Student: Which surface of the target does this nanobody cover? The target is an XRE family transcriptional regulator, or possibly one domain of it.

Target sequence: MKKIPLSKYLEEHGTQAALAAALGVNQSAISQMVRAGRSIEITLYDDGSIEANEIRPIPARPKRTAA

Starting nanobody: EVQLVESGGGLVQPGGSLRLSCAASGFELLYYFMSWVRQAPGKGLEWIGRIEVAGALNYNPSLKSLVTISRDNSKNTLYLQMNSLRAEDTATYYCARLKPTDDPTEEHWLSYIKYWGQGTTVTVSS

Predicted structure:
């Protein structure tokens, strides 16, 4: 089992189209994740199956304000 | 160190079958796109096909009926099964680790090869 960020997955392990097919989603969803900079983690299992999860921090009080 | 070592080549009669092996070391092949290519004597390189991380297969349409790509992840080994061999299938066969690509054809396929094996030679002759 190997866990990697989406950006690194797309550099070395798979394409947007191949990932979309493996996950059962449209490729446009993957493209939007990339463009939006979403924190997506790809899990590569030893049987060749693939999962994707969005990684979100546990909510904390905001320290940044728009200026 | 990334290393790919092909084996299983040799002399086979026309109409015969052969399974080639590619042992990978320095990485786990199940996490990468892997491919087979061949080169007949005096000819250019010919793409055979690839296996993607999730197991999807893409073949050269000219060879699709003759070949099957598979892998055994517990042995870190890629396979090429070839059937109904003809004299024109005489070639050196290479396995390769690829950069990811969506191109299902052989166009620009050479630019996606990151690592090559040393090759194993298949001779189809009576």
């Amino acid at each position: 089992m190997k866990k990697i960020p989406l950006s690194k997955y797309l550099e070395e392990h798979g394409t947007q189209a191949a990932l979309a097919a493996a996950l059962g989603v449209n490729q446009s969803a993957i493209s939007q994740m990339v463009r939006a900079g979403r924190s997506i983690e790809i899990t590569l299992y030893d049987d060749g199956s693939i999962e994707a999860n969005e990684i979100r921090p546990i909510p904390a009080r905001p320290k940044r304000t728009a200026a | 160190e990334v290393q790919l070592v092909e084996s299983g080549g040799g002399l086979v009669q026309p109409g015969g079958s052969l399974r080639l092996s590619c042992a990978a070391s320095g990485f786990e092949l199940l996490y990468y796109f892997m491919s087979w290519v061949r080169q007949a004597p005096g000819k250019g390189l010919e793409w055979i096909g690839r296996i993607e991380v999730a197991g999807a297969l893409n073949y050269n349409p000219s060879l699709k009926s003759l070949v099957t790509i598979s892998r055994d992840n517990s042995k870190n080994t890629l396979y090429l099964q070839m059937n109904s061999l003809r004299a024109e299938d005489t070639a050196t066969y290479y396995c390769a680790r690829l950069k990811p690509t969506d191109d299902p054809t052989e166009e620009h396929w050479l630019s996606y090869i990151k690592y090559w094996g040393q090759g194993t030679t298949v001779t189809v002759s009576s």

Tutor: It covers two neighbouring patches. One is the end of a helix and the following loop, Glu11 to Thr15. The other joins Met1 and Lys2 to the strand and loop around Leu44 and Asp46. Numbering is sequential along each chain, with no antibody scheme. Every structure and effect here is computed by a prediction model, and none is measured.

Student: Judge the D102Y mutant: does predicted binding to the target drop?

Tutor: Yes, it drops sharply. Asp102, in the binder's CDR3, rests against target Thr15 and hydrogen bonds to it. Tyrosine is much larger and uncharged, so it probably cannot reproduce that fit, though the mutant has no reliable pose to inspect. The starting design remains the parent, meaning the best design so far, from which the next mutant is made.

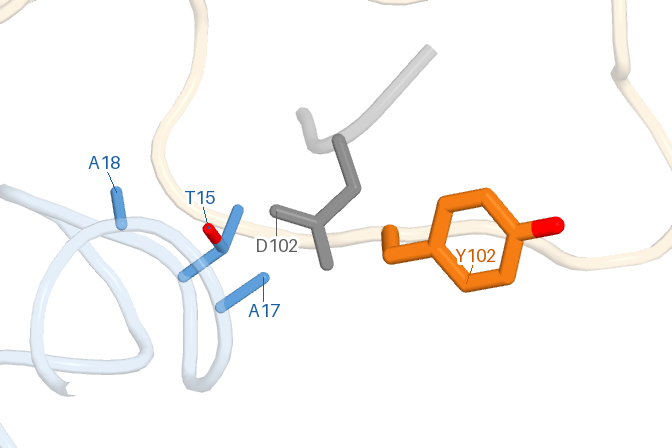
D102Y laid onto the parent's pose near target Thr15, Ala17 and Ala18, with the old side chain gray, the new one orange and target residues blue. These views use one predicted model apiece and draw its polar contacts as dashes; only those that persist from model to model count as bonds in the text.

Student: How is P100T expected to fare against the parent?

Tutor: It fares worse. Pro100 in CDR3 lies against target Glu11, Glu12, His13 and Gly14, where the helix ends. With threonine, the model cannot place the binder with confidence. Proline's ring may supply both a snug surface and a stiff backbone.

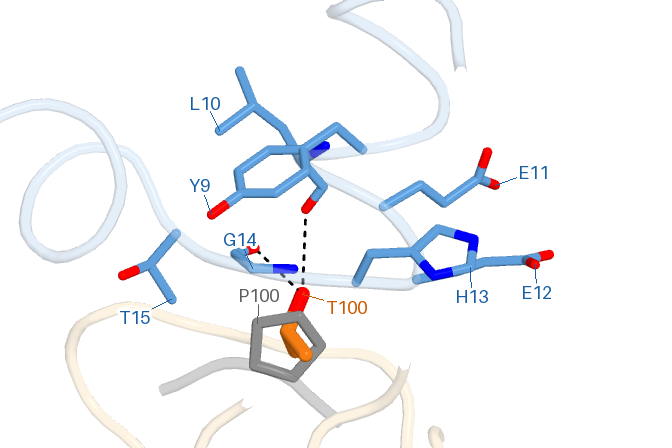
P100T beside the target stretch from Tyr9 to Thr15.

Student: Is F33G predicted to bind better, worse or the same?

Tutor: Worse. Phe33 in CDR1 covers target Gly14, whose lack of a side chain lets a flat ring approach the backbone. Glycine removes that ring and may also loosen CDR1, but the mutant's pose is too uncertain to confirm either effect.

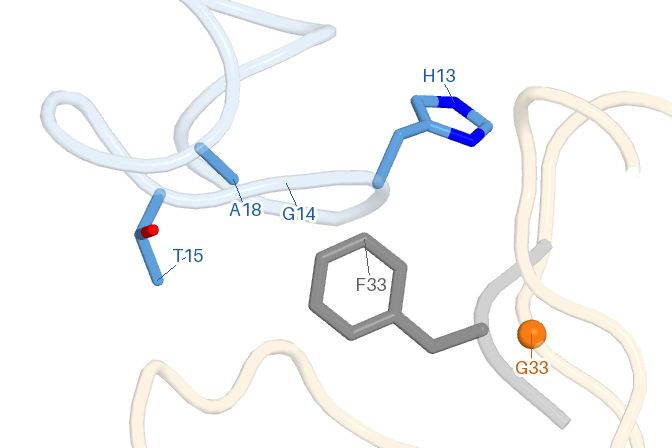
F33G near target His13, Gly14, Thr15 and Ala18.

Student: Judge L98A: does modelled binding drop?

Tutor: No, it climbs. Leu98 in CDR3 only grazes target Glu12, and alanine makes no steady contact, so the contacts do not explain the gain. A smaller residue might let the loop settle differently. L98A is carried forward in the new parent.

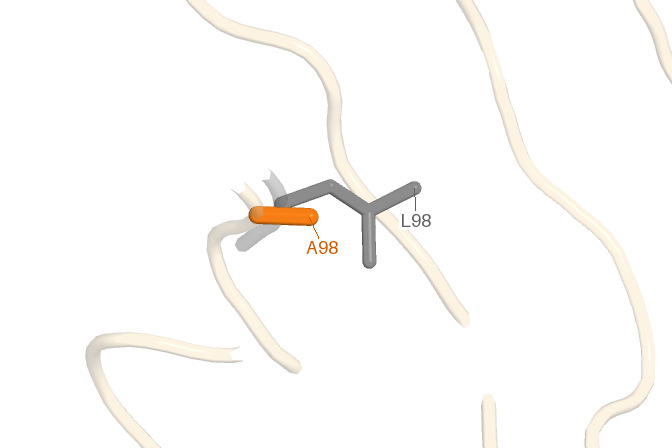
L98A, with no target residue close enough to draw.

Student: How does V53L fare in the prediction?

Tutor: It fares worse. Val53 in CDR2 brushes target His13, Leu44, Gly48 and Ile50, while leucine presses against His13 and Leu44. Closer contact need not mean a better fit, and the longer side chain may crowd this spot. Valine stays.

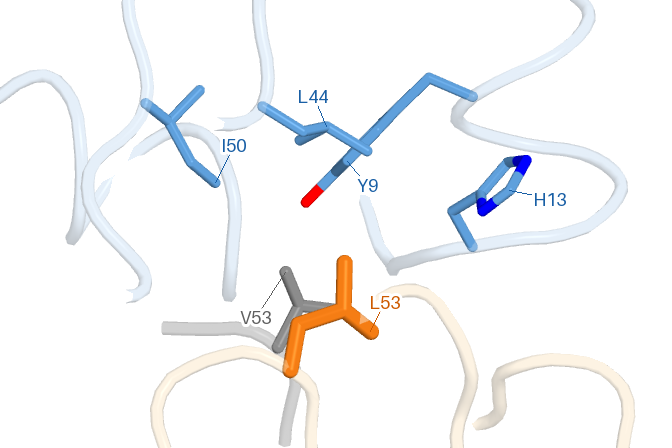
V53L among target Tyr9, His13, Leu44 and Ile50.

Student: Is L30S better, worse or the same as the parent for predicted binding?

Tutor: Better. Leu30 in CDR1 sets a hydrophobic side chain against the charged target Asp46. Serine instead hydrogen bonds to that residue's backbone, which plausibly suits a polar loop better. Elsewhere, binder Val53 settles against target Ile50, and binder Glu28 comes close to the similarly charged Asp46. L30S joins L98A in the parent.

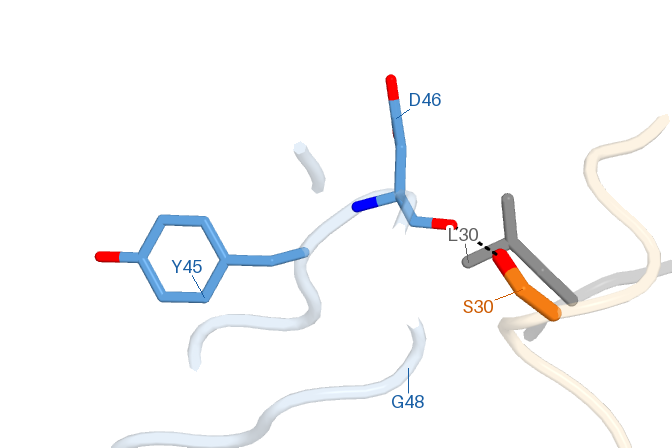
L30S beside target Tyr45, Asp46 and Gly48.

Student: Take Y32N: does computed binding drop?

Tutor: Yes, it drops. Tyr32 in CDR1 leans on target His13, whereas asparagine only skims Glu12 and His13. The short amide seems unable to replace the broad surface that an aromatic ring offers histidine, so tyrosine is kept.

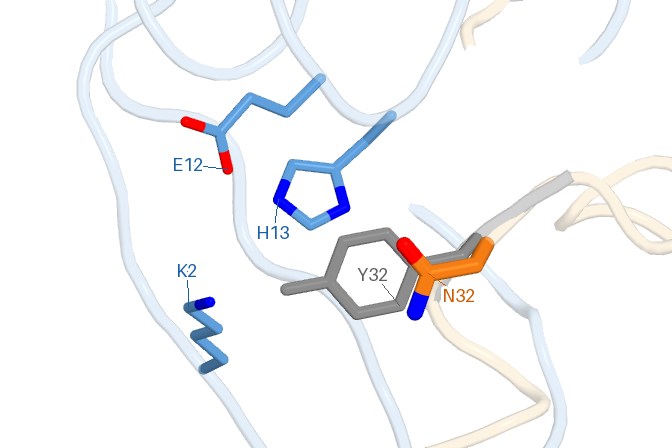
Y32N near target Lys2, Glu12 and His13.

Student: How is F33H predicted to fare compared with the parent?

Tutor: It fares far worse. In this parent, binder Phe33 lies over both His13 and Gly14 of the target, and the histidine mutant finds no dependable pose. Histidine is aromatic but smaller and more polar, which suggests that a ring alone is not enough here.

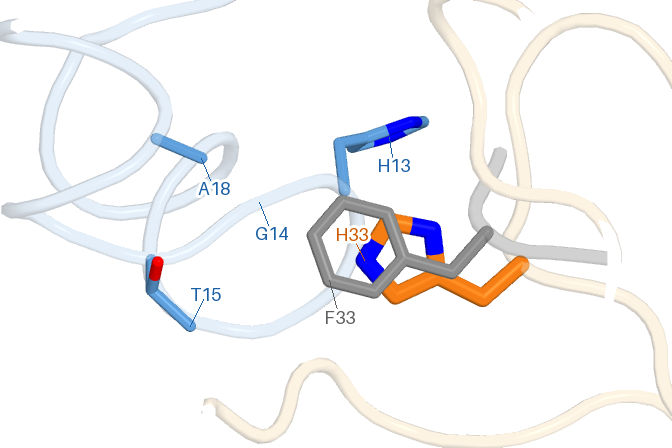
F33H facing target His13, Gly14, Thr15 and Ala18.

Student: On the current parent, is D102Y expected to bind better, worse or the same?

Tutor: Far worse, as before. Binder Asp102 still touches and hydrogen bonds to target Thr15, and tyrosine again leaves the binder's placement uncertain. The gains from L98A and L30S do not appear to make that contact dispensable.

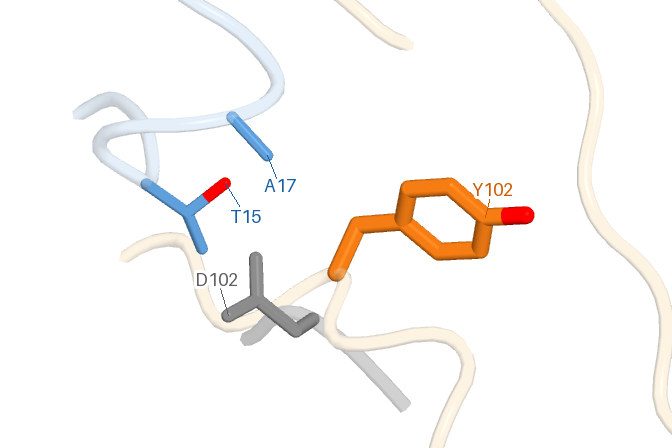
D102Y near target Thr15 and Ala17.

Student: Judge D102S: does predicted binding drop?

Tutor: Yes, steeply, and no trustworthy pose emerges. Serine is small, so bulk alone cannot account for the losses at binder position 102. Both serine and tyrosine offer a hydroxyl, yet neither stands in for aspartate. The bond to target Thr15 probably depends on the reach and charge of the carboxylate.

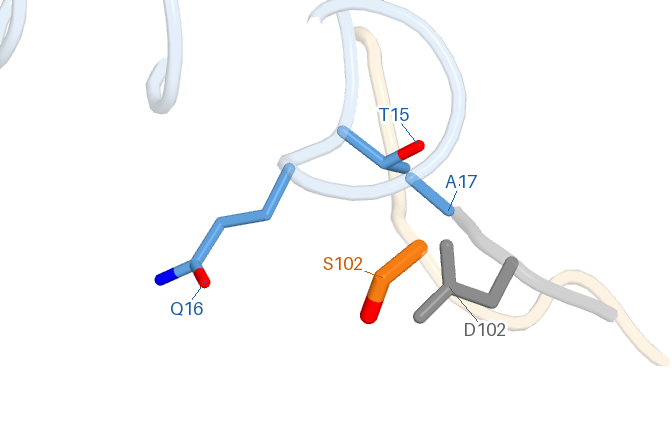
D102S laid onto the parent's pose beside target Thr15, Gln16 and Ala17.

Student: Could you describe how F33T fares in the model?

Tutor: It fares far worse. Threonine is short, branched and polar, and is unlikely to span target His13 and Gly14 as binder Phe33 does, although its own contacts cannot be read reliably. With glycine and histidine also losing, the position seems to need a large, flat, hydrophobic face.

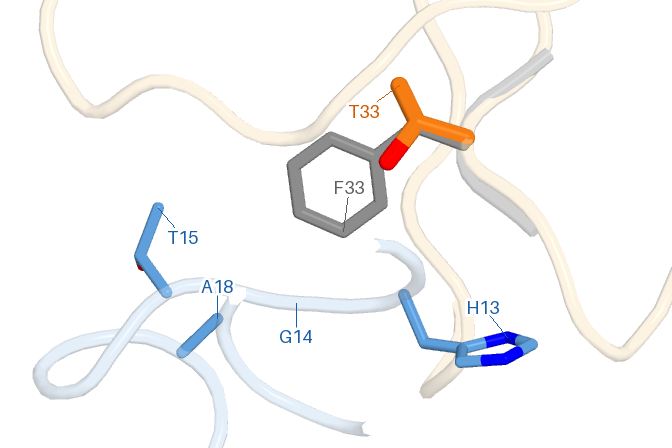
F33T beside target His13, Gly14, Thr15 and Ala18.

Student: Is N58D better, worse or the same for computed binding?

Tutor: About the same. Neither asparagine nor aspartate at this CDR2 position keeps in contact with the target, so the new charge presumably has little to attract or repel. The parent keeps Asn58.

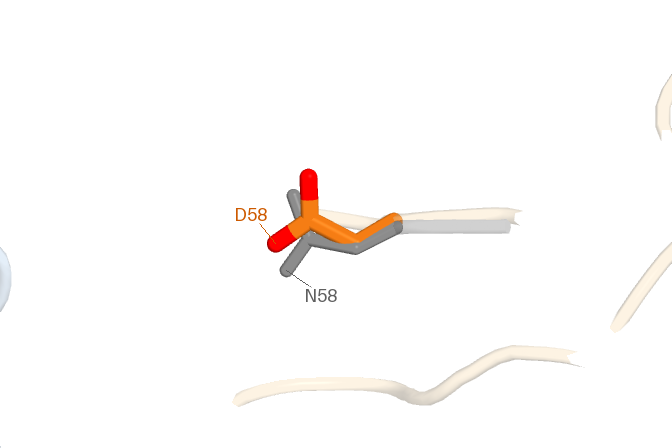
N58D, with no target residue near enough to show.

Student: Consider A54Q: does modelled binding drop?

Tutor: No, it holds roughly steady. Ala54 in CDR2 just reaches target Ala22 and Gly48. Glutamine rests on Ala22 and hydrogen bonds to target Tyr9 and the Gly48 backbone. However, binder Ser30 loses its bond to target Asp46, and binder Val53 trades target Ile50 for Leu44. The gains and losses may cancel, and the substitution is not kept.

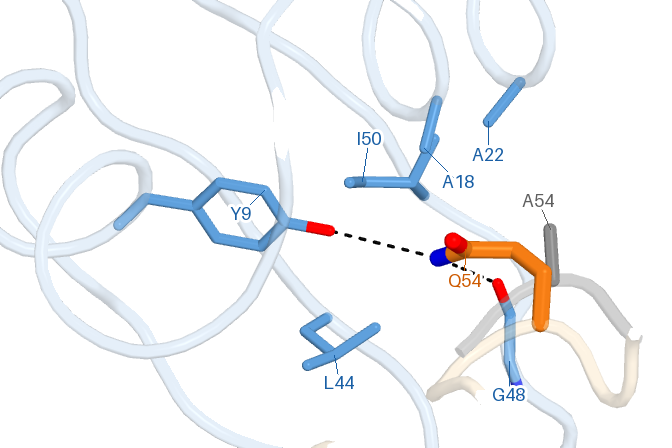
A54Q among target residues including Tyr9, Ala22 and Gly48.

Student: How is E28T expected to fare against the parent?

Tutor: It fares far better. Glu28 in CDR1 holds a negative charge near target Asp46, which is also negative. Threonine is shorter and neutral, and makes only glancing contact with it. No new bond appears, so relief of repulsion is the likely reason. The parent now carries E28T, L30S and L98A.

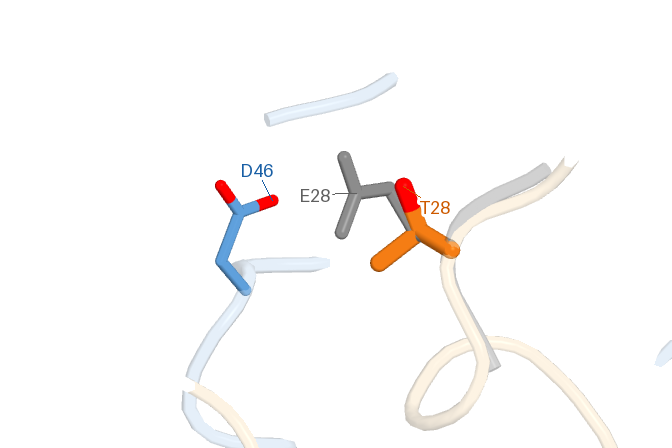
E28T beside target Asp46.

Student: Is W109Y predicted to bind better, worse or the same?

Tutor: Much the same. Neither aromatic residue at this CDR3 position has a lasting contact with the target. The binder's framework residue Asn73 comes to rest against target Asp47, with no evident benefit, and Trp109 stays.

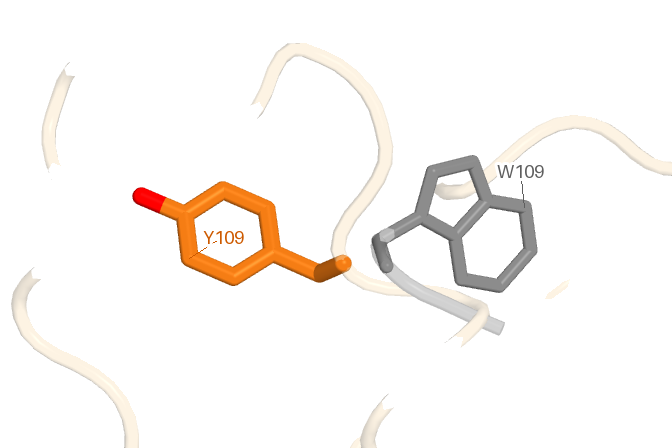
W109Y, with no target residue within drawing range.

Student: Judge V53L on this parent: does expected binding drop?

Tutor: Yes, it drops again. Binder Val53 now sits against target Gly48 and Ile50, while leucine contacts His13 and Ile50. Binder Ala54 gains a backbone-to-backbone hydrogen bond with Gly48, but binder Phe33 loses its contact with His13. Leucine reaches that histidine on both parents, so it may disturb the fit around it.

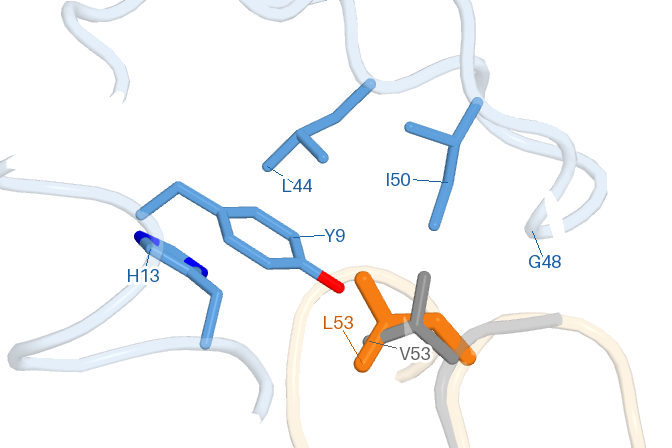
V53L near target Tyr9, His13, Leu44, Gly48 and Ile50.

Student: How does P100S fare in the prediction?

Tutor: It fares far worse. Binder Pro100 spans target Glu11 to Gly14. Serine keeps only Gly14, though it hydrogen bonds to that backbone, and binder Phe33 slips off target His13. Taken with the threonine mutant, this suggests that a hydroxyl cannot make up for proline's shape and rigidity.

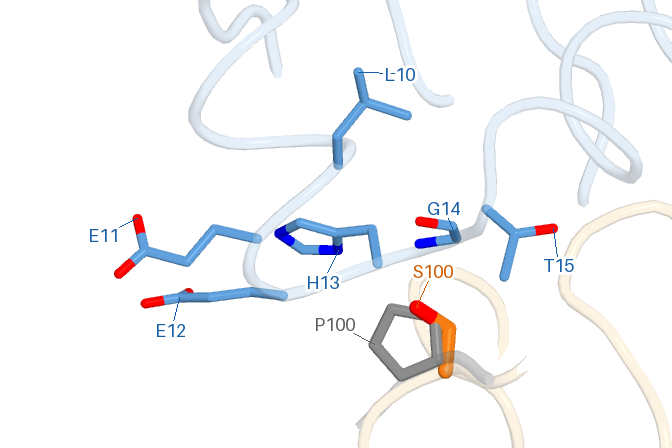
P100S beside the target stretch from Leu10 to Thr15.

Student: Which design comes out best overall?

Tutor: The one with E28T, L30S and L98A. It is predicted to bind far better than the start, and its interface is modelled with confidence.

Its sequence: EVQLVESGGGLVQPGGSLRLSCAASGFTLSYYFMSWVRQAPGKGLEWIGRIEVAGALNYNPSLKSLVTISRDNSKNTLYLQMNSLRAEDTATYYCARAKPTDDPTEEHWLSYIKYWGQGTTVTVSS

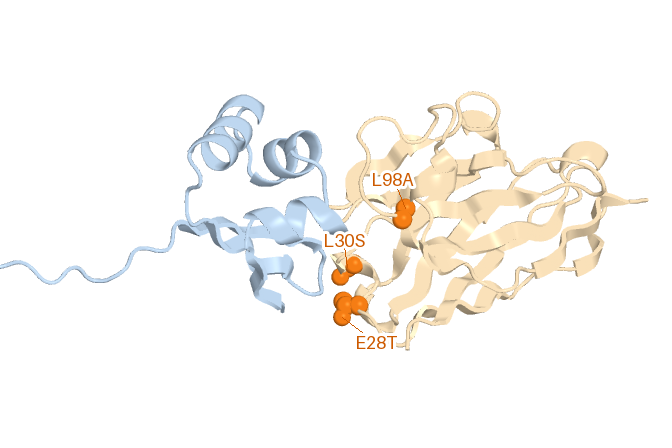
The whole final complex, with the target pale blue, the binder pale orange and the side chains that differ from the start as orange spheres.

Student: So what does this target want from a binder?

Tutor: Along the target's Glu11 to Thr15, the predictions favor a close fit from four binder residues: aromatic Tyr32 on His13, hydrophobic Phe33 over His13 and Gly14, rigid Pro100 at the helix end, and Asp102 bonding to Thr15. Every replacement tried at those positions lowers predicted binding.

Other binder residues contribute in the final model but are untested by substitution. Tyr31 links the two patches, with hydrogen bonds to target Met1, His13 and Asp46. Lys99 forms a salt bridge with target Glu12, and Asn73 bonds to the backbone of target Asp47.

Near target Asp46, the predictions favor small, neutral, polar side chains, as in binder Thr28 and Ser30. They also favor a compact valine at binder position 53, against target Gly48 and Ile50, and alanine over leucine at 98. They disfavor a negative charge or a leucine beside Asp46, extra length at 53, and hydrogen bonds gained at the cost of close packing around target His13.